# Reshaping a minibinder against a deoxyribosyltransferase

We start with a minibinder of 63 residues, built from two helices, and the model cannot place it on its target with any confidence. That target is a deoxyribosyltransferase.

The target sequence: MINKMTNRINVYLSGAIKNTDYKFQDWREYCSDSILAGFYPHLNIIDPNKFFNYTDKQPKTDKQCMDLFMYLLKKSDVLLVNLDQSNSSVGTGMEVEYAICNNIPIIAFGNKPETWYKWVEISAAVILEDAEEALEYIDNSYGVI

The starting design: MSDEELEELIEELVAEFERAYRIVRAARKAGDEEKAEFYYRQMEDAYYRLIEKLAELRERRGQ

Folding the sequences together gives this model.
């Protein structure tokens, strides 16, 4: 009988929010859709951007937004950092710092921005070329626990 | 309600939000805007309740 336990590895998506065109879709949506399609059976995606309302329905305050992100980050097993498309935002830096301080493994992909290169290089287990490669690495490396 | 029960409720609200989010995406891709609007309201309600409960949890923990 197939094991029905839901002890998947929670992968928190950190990185640029700008319109990243990855395989004709947003990279965050690519990650979520890949899990839904069953390509990475040990993973679950935590994408804090889902909770941004890109219509007029925004979080009530920045504090409520931060409360949510910190809660989700606390529940995460792996931090996936997208280095592409700009210098890391202040929010991405805070997420990386949390992961470092709490021994959450960091996997990164994309082009290394100069500002964040040393922090990610020191702390990341690996820096890969793209999201597909990164998800495969995470599933293979952490998904057998 | 205990802190553990509050955390369970928060996790249920996150799951409710994510389920509704997926339905909205699928409905919009299919051109079914009536279904998309219905689940968008449910997604929005789940989000609103979620941030209220997270604030409650924070107050209990003195953060």
């Amino acid at each position: 009988m197939i094991n029905k336990m839901t002890n998947r590895i929670n992968v928190y998506l950190s990185g640029a929010i700008k319109n990243t065109d990855y395989k004709f879709q947003d990279w965050r949506e690519y990650c979520s859709d890949s899990i839904l399609a069953g390509f990475y059976p040990h993973l679950n995606i935590i994408d804090p951007n889902k909770f941004f309302n890109y219509t007029d329905k925004q979080p009530k305050t920045d504090k409520q937004c931060m409360d949510l992100f910190m809660y989700l980050l606390k529940k995460s097993d792996v931090l996936l950092v997208n280095l592409d498309q700009s210098n890391s935002s202040v929010g991405t830096g805070m997420e990386v710092e949390y992961a470092i301080c709490n021994n959450i493994p960091i996997i990164a992909f994309g082009n290394k921005p100069e500002t964040w290169y040393k922090w990610v290089e020191i702390s990341a287990a690996v820096i890969l070329e793209d999201a597909e490669e990164a998800l495969e690495y995470i599933d293979n490396s952490y998904g057998v626990i | 309600m205990s802190d553990e029960e509050l955390e369970e409720l928060i996790e249920e609200l996150v799951a409710e939000f994510e389920r509704a989010y997926r339905i909205v995406r699928a409905a919009r891709k299919a051109g079914d805007e009536e279904k998309a609007e219905f689940y968008y309201r449910q997604m929005e309600d789940a989000y609103y309740r979620l941030i209220e409960k997270l604030a409650e949890l924070r107050e209990r923990r003195g953060q």

Every structure and outcome here is computed, and none has been tested at the bench. At each step, we mutate the running best and compare the result with it.

## Step 1: I10F+F17M+E44Q+L54Y

We change the binder's Ile10 and Phe17 in helix 1, and Glu44 and Leu54 in helix 2. None has a reliable contact to begin with. The set is predicted to weaken binding, so we keep the starting design. The placement remains uncertain, leaving no contacts to explain why.

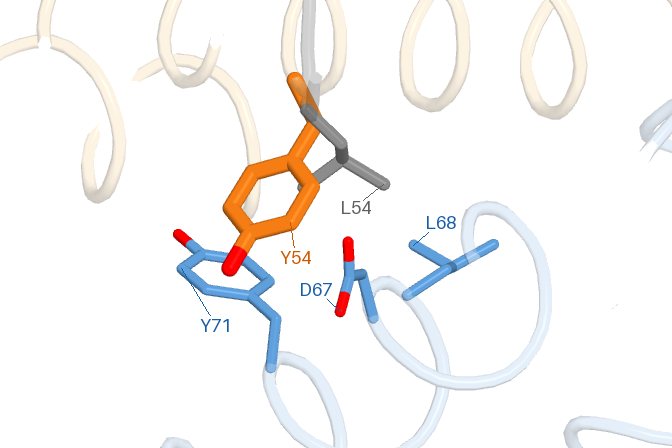
L54Y beside target Asp67, Leu68 and Tyr71, with the old side chain gray, the new one orange and target residues blue, as in every close-up. Only one of the repeated predictions is pictured each time, with dashes for its possible hydrogen bonds; some don't hold up in repeat predictions, and the text doesn't count them.

## Step 2: F17L+Y47H

Next come two binder aromatics, Phe17 in helix 1 and Tyr47 in helix 2, neither with known partners. By the model, this variant is less likely to bind. It finds no settled position either, and we set it aside.

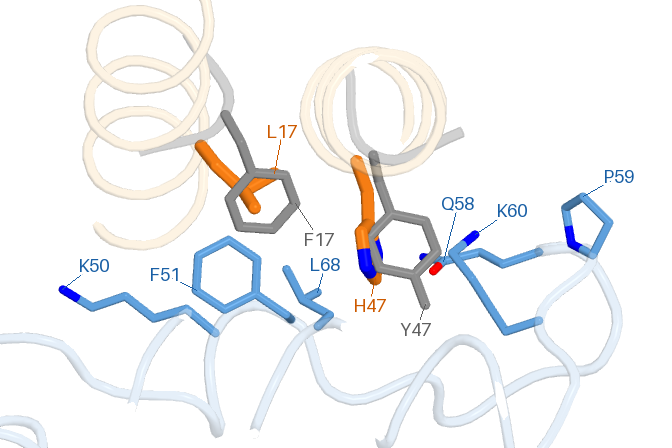
Y47H and F17L with target Lys50, Phe51, Gln58 and Pro59.

## Step 3: E18H

Here the binder's Glu18, in helix 1 and without a defined partner, trades its negative charge for an imidazole ring. The mutation is expected to hurt and is dropped. Losing the charge may matter, but the complex is too uncertain to say.

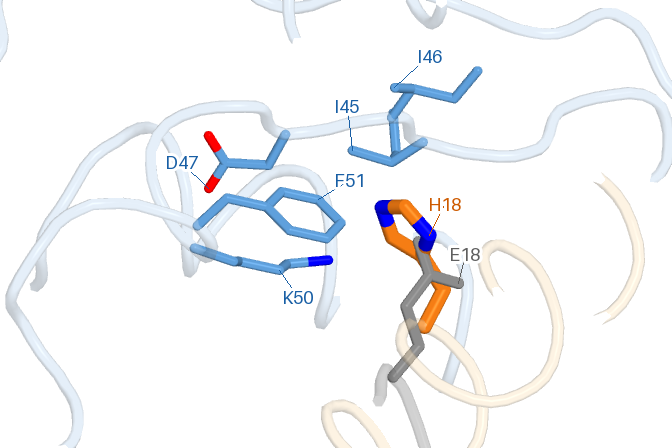
E18H near target Asp47, Lys50 and Phe51.

## Step 4: F17M+L57F

The binder's Phe17 becomes a flexible methionine, while Leu57 in helix 2 gains a ring. Neither has established contacts. The pair is predicted to weaken binding, again without a dependable placement to interpret. The starting design stays.

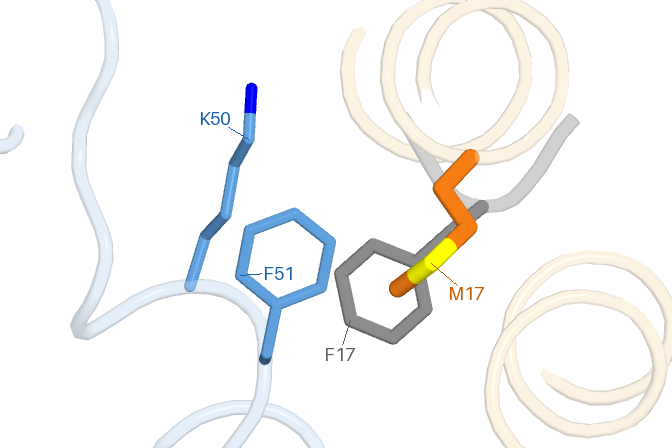
F17M with target Lys50 and Phe51.

## Step 5: Y48D

Now the binder's Tyr48, in helix 2 and with no assigned partner, becomes a short acid. This is predicted to strengthen binding, and it becomes the running best.

The binder now has a definite position, with Asp48 resting against the target's loop residue Lys57 and forming a salt bridge. Since this mutation comes alone, it gets the credit. Pairing opposite charges probably helps fix the helix in place, though removing the bulky ring could also contribute.

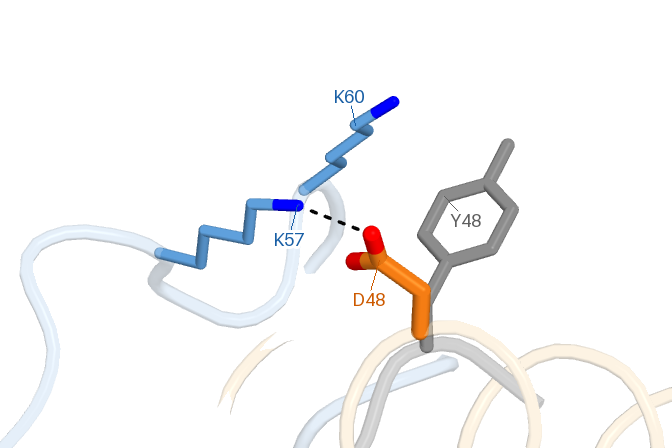
Y48D with target Lys57 and Lys60.

## Step 6: E18R+Y21R+K29Q+Y40F

The binder's Glu18 forms a salt bridge with target Lys50. Tyr21 lies against target Lys50 and Tyr54 and hydrogen-bonds to Glu29, while the binder's Lys29 has no lasting partner. Tyr40, in helix 2, hydrogen-bonds to target Thr55 and the Asp56 backbone.

Changing all four is expected to hurt badly, and we discard them. The placement becomes uncertain again. Putting two arginines where the binder meets Lys50 plausibly creates repulsion, but we cannot isolate the cause.

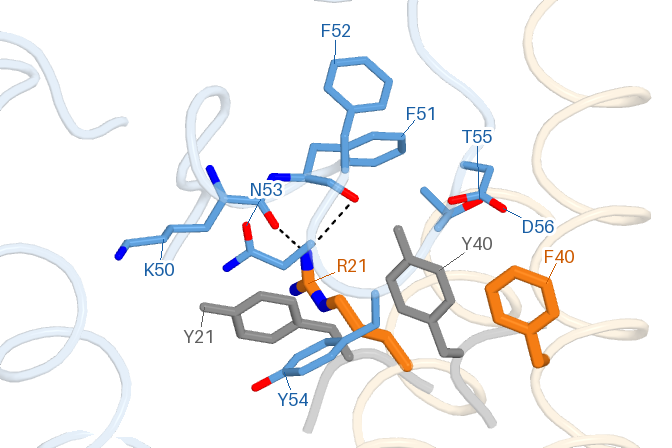
Y21R and Y40F with target Lys50, Tyr54, Thr55 and Asp56.

## Step 7: R25E+D48G

Both positions hold salt bridges: binder Arg25 with target Glu29 and Asp33, and binder Asp48 with target Lys57. The variant is less likely to bind, by the model, and is not kept. It no longer sits anywhere definite. Glutamate would face an acidic patch, and glycine both removes a charge and tends to loosen a helix, so either could be responsible.

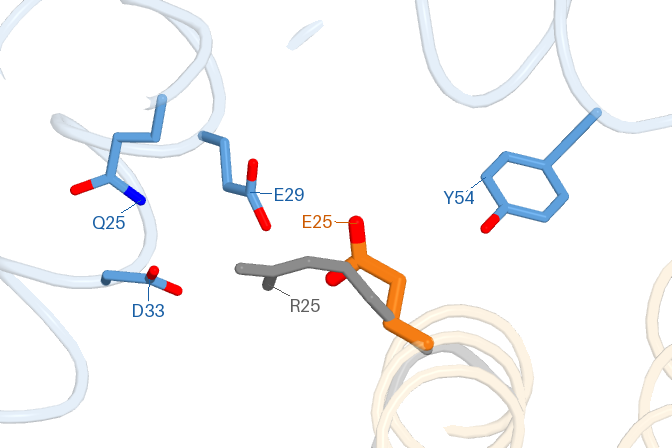
R25E with target Glu29, Asp33 and Tyr54.

## Step 8: E11G

The binder's Glu11, in helix 1, forms a salt bridge with target Lys75. Removing its side chain leaves predicted binding about the same, so the running best stands. Gly11 only grazes target Tyr71, and binder Tyr21 loses its hydrogen bond to target Glu29. Apparently this design can spare both the bridge and the bond.

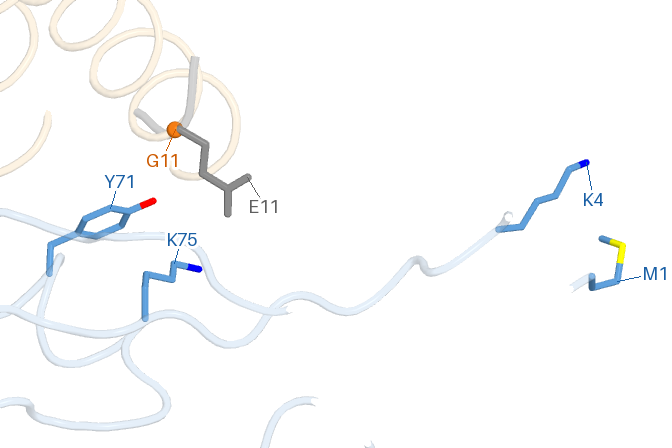
E11G with target Tyr71 and Lys75.

## Step 9: F17Y+Y21F

We add a hydroxyl to one ring and take it from another. Binder Phe17 leans on target Lys50 and Phe51, and binder Tyr21 on Lys50 and Tyr54. The model expects little difference, and we keep neither mutation.

Tyr17 adds a hydrogen bond to the Lys50 backbone, while both rings keep their packing partners. The rings may matter more than the hydroxyls, although opposing effects could be cancelling.

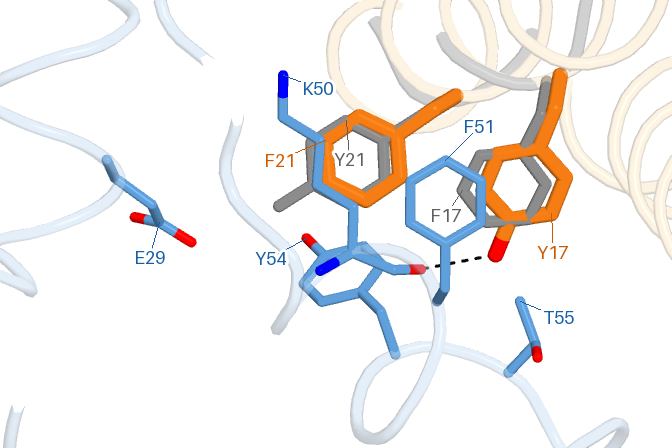
F17Y and Y21F with target Glu29, Lys50, Phe51 and Tyr54.

## Step 10: F17L+Y47H

This pair returns, now in a design carrying Asp48. Binder Phe17 meets target Lys50 and Phe51, and binder Tyr47 lies along Phe51, Lys57 and Gln58. The pair is predicted to weaken binding sharply and is rejected. The model can no longer place the binder. Both original rings touch Phe51, so shrinking them together probably leaves that hydrophobic spot poorly covered.

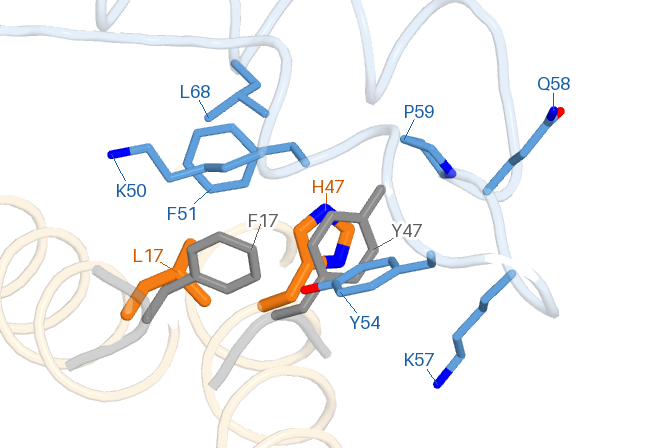
Y47H and F17L with target Lys50, Phe51, Lys57 and Gln58.

## Step 11: I10K+R28Y+I51H+Q63I

Binder Ile10 rests on target Tyr71, and Arg28 hydrogen-bonds to target Tyr54. Binder Ile51 nestles against target Gln64 and Leu68, while the terminal Gln63 just brushes target Lys63.

By the model, the variant is far less likely to bind, so we leave it behind. Its position is unresolved. Making two hydrophobic contact residues polar is a plausible cause, though the other mutations may share the blame.

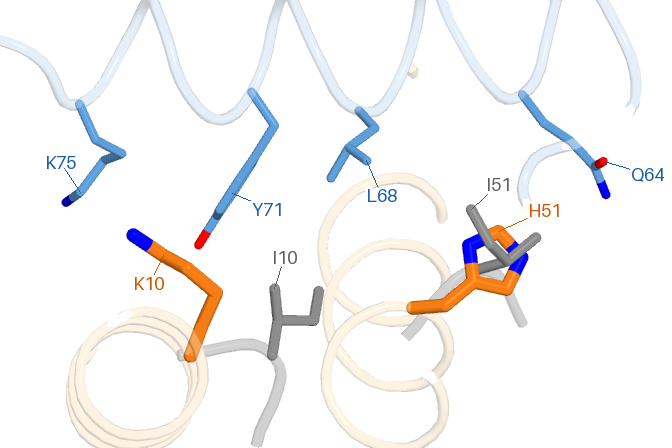
I10K and I51H with target Gln64, Leu68, Tyr71 and Lys75.

## Step 12: F17H+Y40K

Binder Phe17 touches target Lys50 and Phe51, while binder Tyr40 hydrogen-bonds to the target loop at Thr55 and Asp56. Replacing them is expected to help greatly, and both mutations go forward.

His17 keeps a ring against Phe51. Lys40 lies along Thr55 and makes a salt bridge with Asp56. Nearby, binder Arg28 now packs against Tyr54, and Glu44 gains packing and a hydrogen bond with Thr55. A closer, charge-matched hold on this loop may explain the gain, but neither mutation is tested alone.

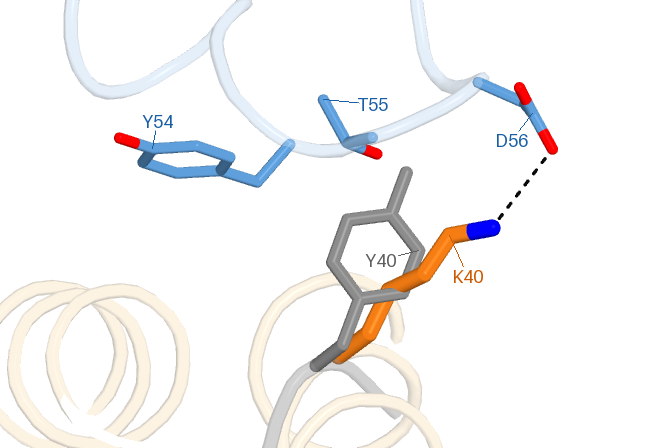
Y40K with target Tyr54, Thr55 and Asp56.

## Step 13: V14I+R22Y

In helix 1, binder Val14 hardly reaches target Phe51 and Tyr71, and binder Arg22 rests on target Leu36. These mutations are predicted to strengthen binding, giving us a new running best.

Ile14, one carbon larger, now packs against both rings. Tyr22 keeps Leu36 and adds packing and a hydrogen bond with Lys50. Binder Glu11 and Leu57 also settle against Tyr71. Better filling of the interface is the likely reason.

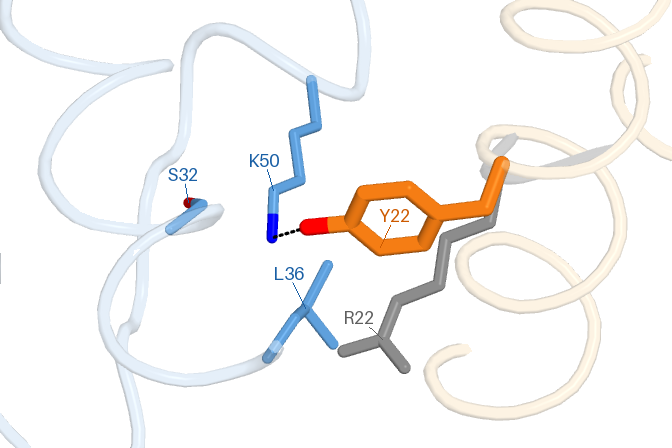
R22Y with target Ser32, Leu36 and Lys50.

## Step 14: E7F+Y22F+E44K+D48S

Binder Glu7 skims target Tyr71, and Tyr22 contacts target Leu36 and Lys50. Binder Glu44 hydrogen-bonds to target Thr55 and the Asp56 backbone and lies against Lys57, the salt-bridge partner of binder Asp48.

The model predicts much weaker binding, and we keep none of the four. Phe7 packs on Tyr71, and Phe22 on Ser32 and Leu36. However, Lys44 scarcely reaches the loop, Ser48 has no stable partner, and binder Lys40 and Met43 slip off Thr55. Losing both acids beside Lys57 probably loosens helix 2.

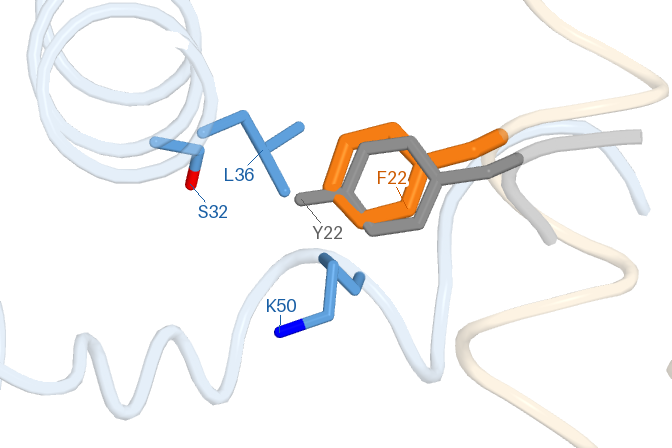
Y22F with target Ser32, Leu36 and Lys50.

## Step 15: E11D+R25Q+Y47K+L54N

Binder Glu11 engages target Tyr71 and Lys75, and Arg25 pairs with target Asp33 and touches Tyr54. In helix 2, Tyr47 covers target Phe51, Phe52 and Lys57, and Leu54 meets target Asp67, Leu68 and Tyr71.

This combination is expected to hurt considerably and is dropped. Asp11 retains the hydrogen bond and salt bridge, but Gln25 loses Asp33. Lys47 and Asn54 each find a backbone hydrogen bond while packing against less of the target. Those bonds apparently cannot repay the lost hydrophobic cover and charge pairing.

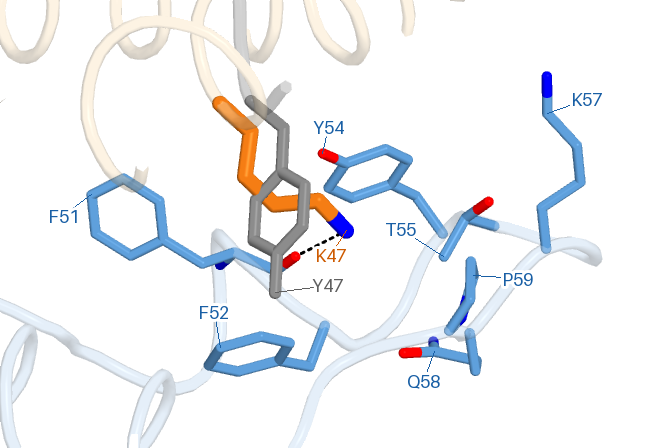
Y47K with target Phe51, Phe52, Lys57 and Gln58.

## Step 16: E11D+K29R+Y47F+L57R

Again we change binder Glu11, beside target Tyr71 and Lys75, and Tyr47, over Phe51, Phe52 and Lys57. With them go binder Lys29, which has no regular partner, and Leu57, which touches Tyr71. By the model, this design is more likely to bind, and all four carry forward.

Arg29 forms salt bridges with target Glu29 and Asp33, and Phe47 spreads across Phe51, Lys57, Gln58 and Pro59. Asp11 keeps its partners, while binder Glu7 now engages Tyr71 and Lys74. These gains seem to outweigh the costs: Arg57, still on Tyr71, sits near the like-charged Lys74, and binder Ile14 and Tyr22 let go of Phe51 and Lys50, respectively.

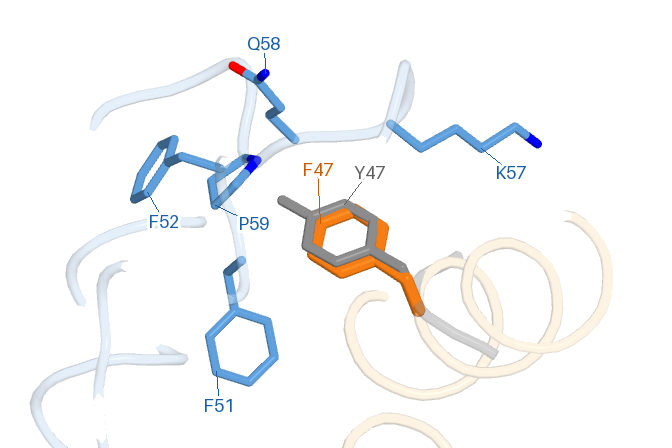
Y47F with target Phe51, Lys57, Gln58 and Pro59.

## Step 17: E7L+D11H

Binder Glu7 and Asp11 both contact target Tyr71, and form salt bridges with Lys74 and Lys75, respectively. Replacing them is predicted to weaken binding, so the running best holds.

Leu7 and His11 make only glancing contact with Tyr71, and the bridges disappear. Since glycine at position 11 was tolerated earlier, the cost may come from position 7, or from losing both acids together.

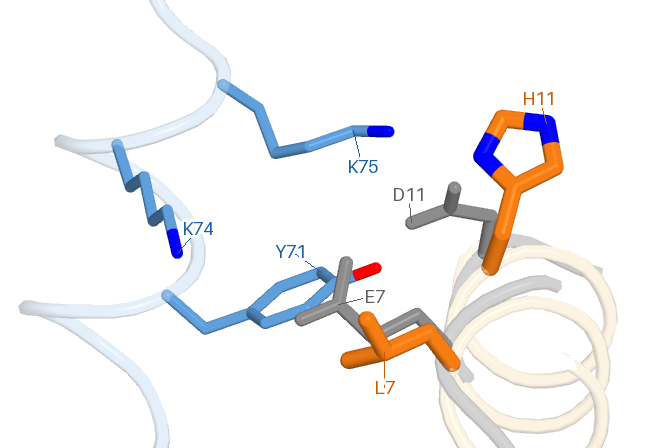
E7L and D11H with target Tyr71, Lys74 and Lys75.

## Step 18: I14W+F47W

Binder Ile14 sits against target Tyr71 and Leu72, and Phe47 against Phe51, Lys57, Gln58 and Pro59. Enlarging both to tryptophan is expected to hurt severely, and we reject the pair.

Trp14 reaches additional target residues, including Met5 and Ile46, and Trp47 adds a hydrogen bond to the Phe51 backbone. Yet binder Glu7 loses Tyr71 and Lys74. The larger rings may be pushing the helices out of position, so touching more of the target need not mean fitting it better.

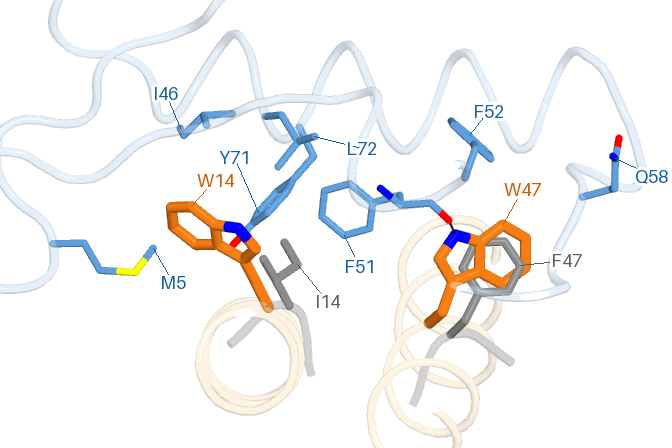
F47W and I14W with target Met5, Ile46, Phe51, Tyr71 and Leu72.

## What this target wants

The overall best comes from step 16 and carries E11D+V14I+F17H+R22Y+K29R+Y40K+Y47F+Y48D+L57R. Its modelled interface is confident, and it is predicted to bind far better than the start.

The final design: MSDEELEELIDELIAEHERAYYIVRAARRAGDEEKAEFYKRQMEDAFDRLIEKLAERRERRGQ

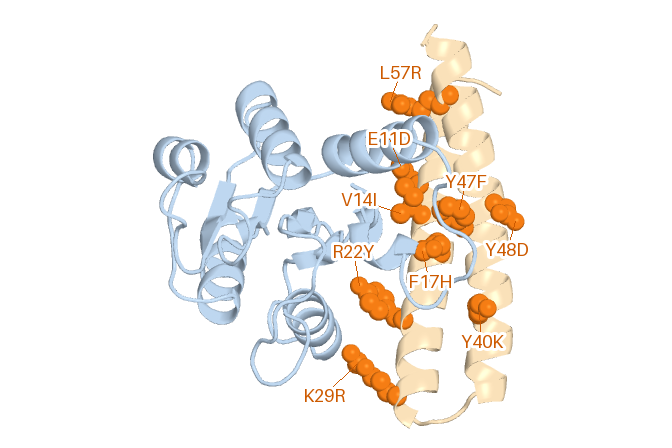
The whole final complex, with the target pale blue, the binder pale orange and side chains that differ from the start as orange spheres.

The predictions favor a well-fitted hydrophobic center. Binder Ile10, Ile14 and Leu54 surround target Tyr71, with Ile51 nearby against Gln64. Target Phe51 is met by Leu50 and by rings at binder positions 17 and 47, while the ring at 21 lies against Lys50 and Tyr54.

Around that center, they favor matched charges. Binder Asp48, facing target Lys57, has the clearest support, and Glu44 hydrogen-bonds to the same loop. Acids at binder positions 7, 11 and 18 meet target Lys74, Lys75 and Lys50, although the one at 11 appears less essential. Basic residues suit positions 25 and 29, facing target Glu29 and Asp33, and position 40, facing Asp56.

The predictions argue against reversing those charges, removing Asp48, making the hydrophobic center polar, or crowding positions 14 and 47 with tryptophan. Most of this evidence comes from grouped mutations, so the overall pattern is better supported than any single preference.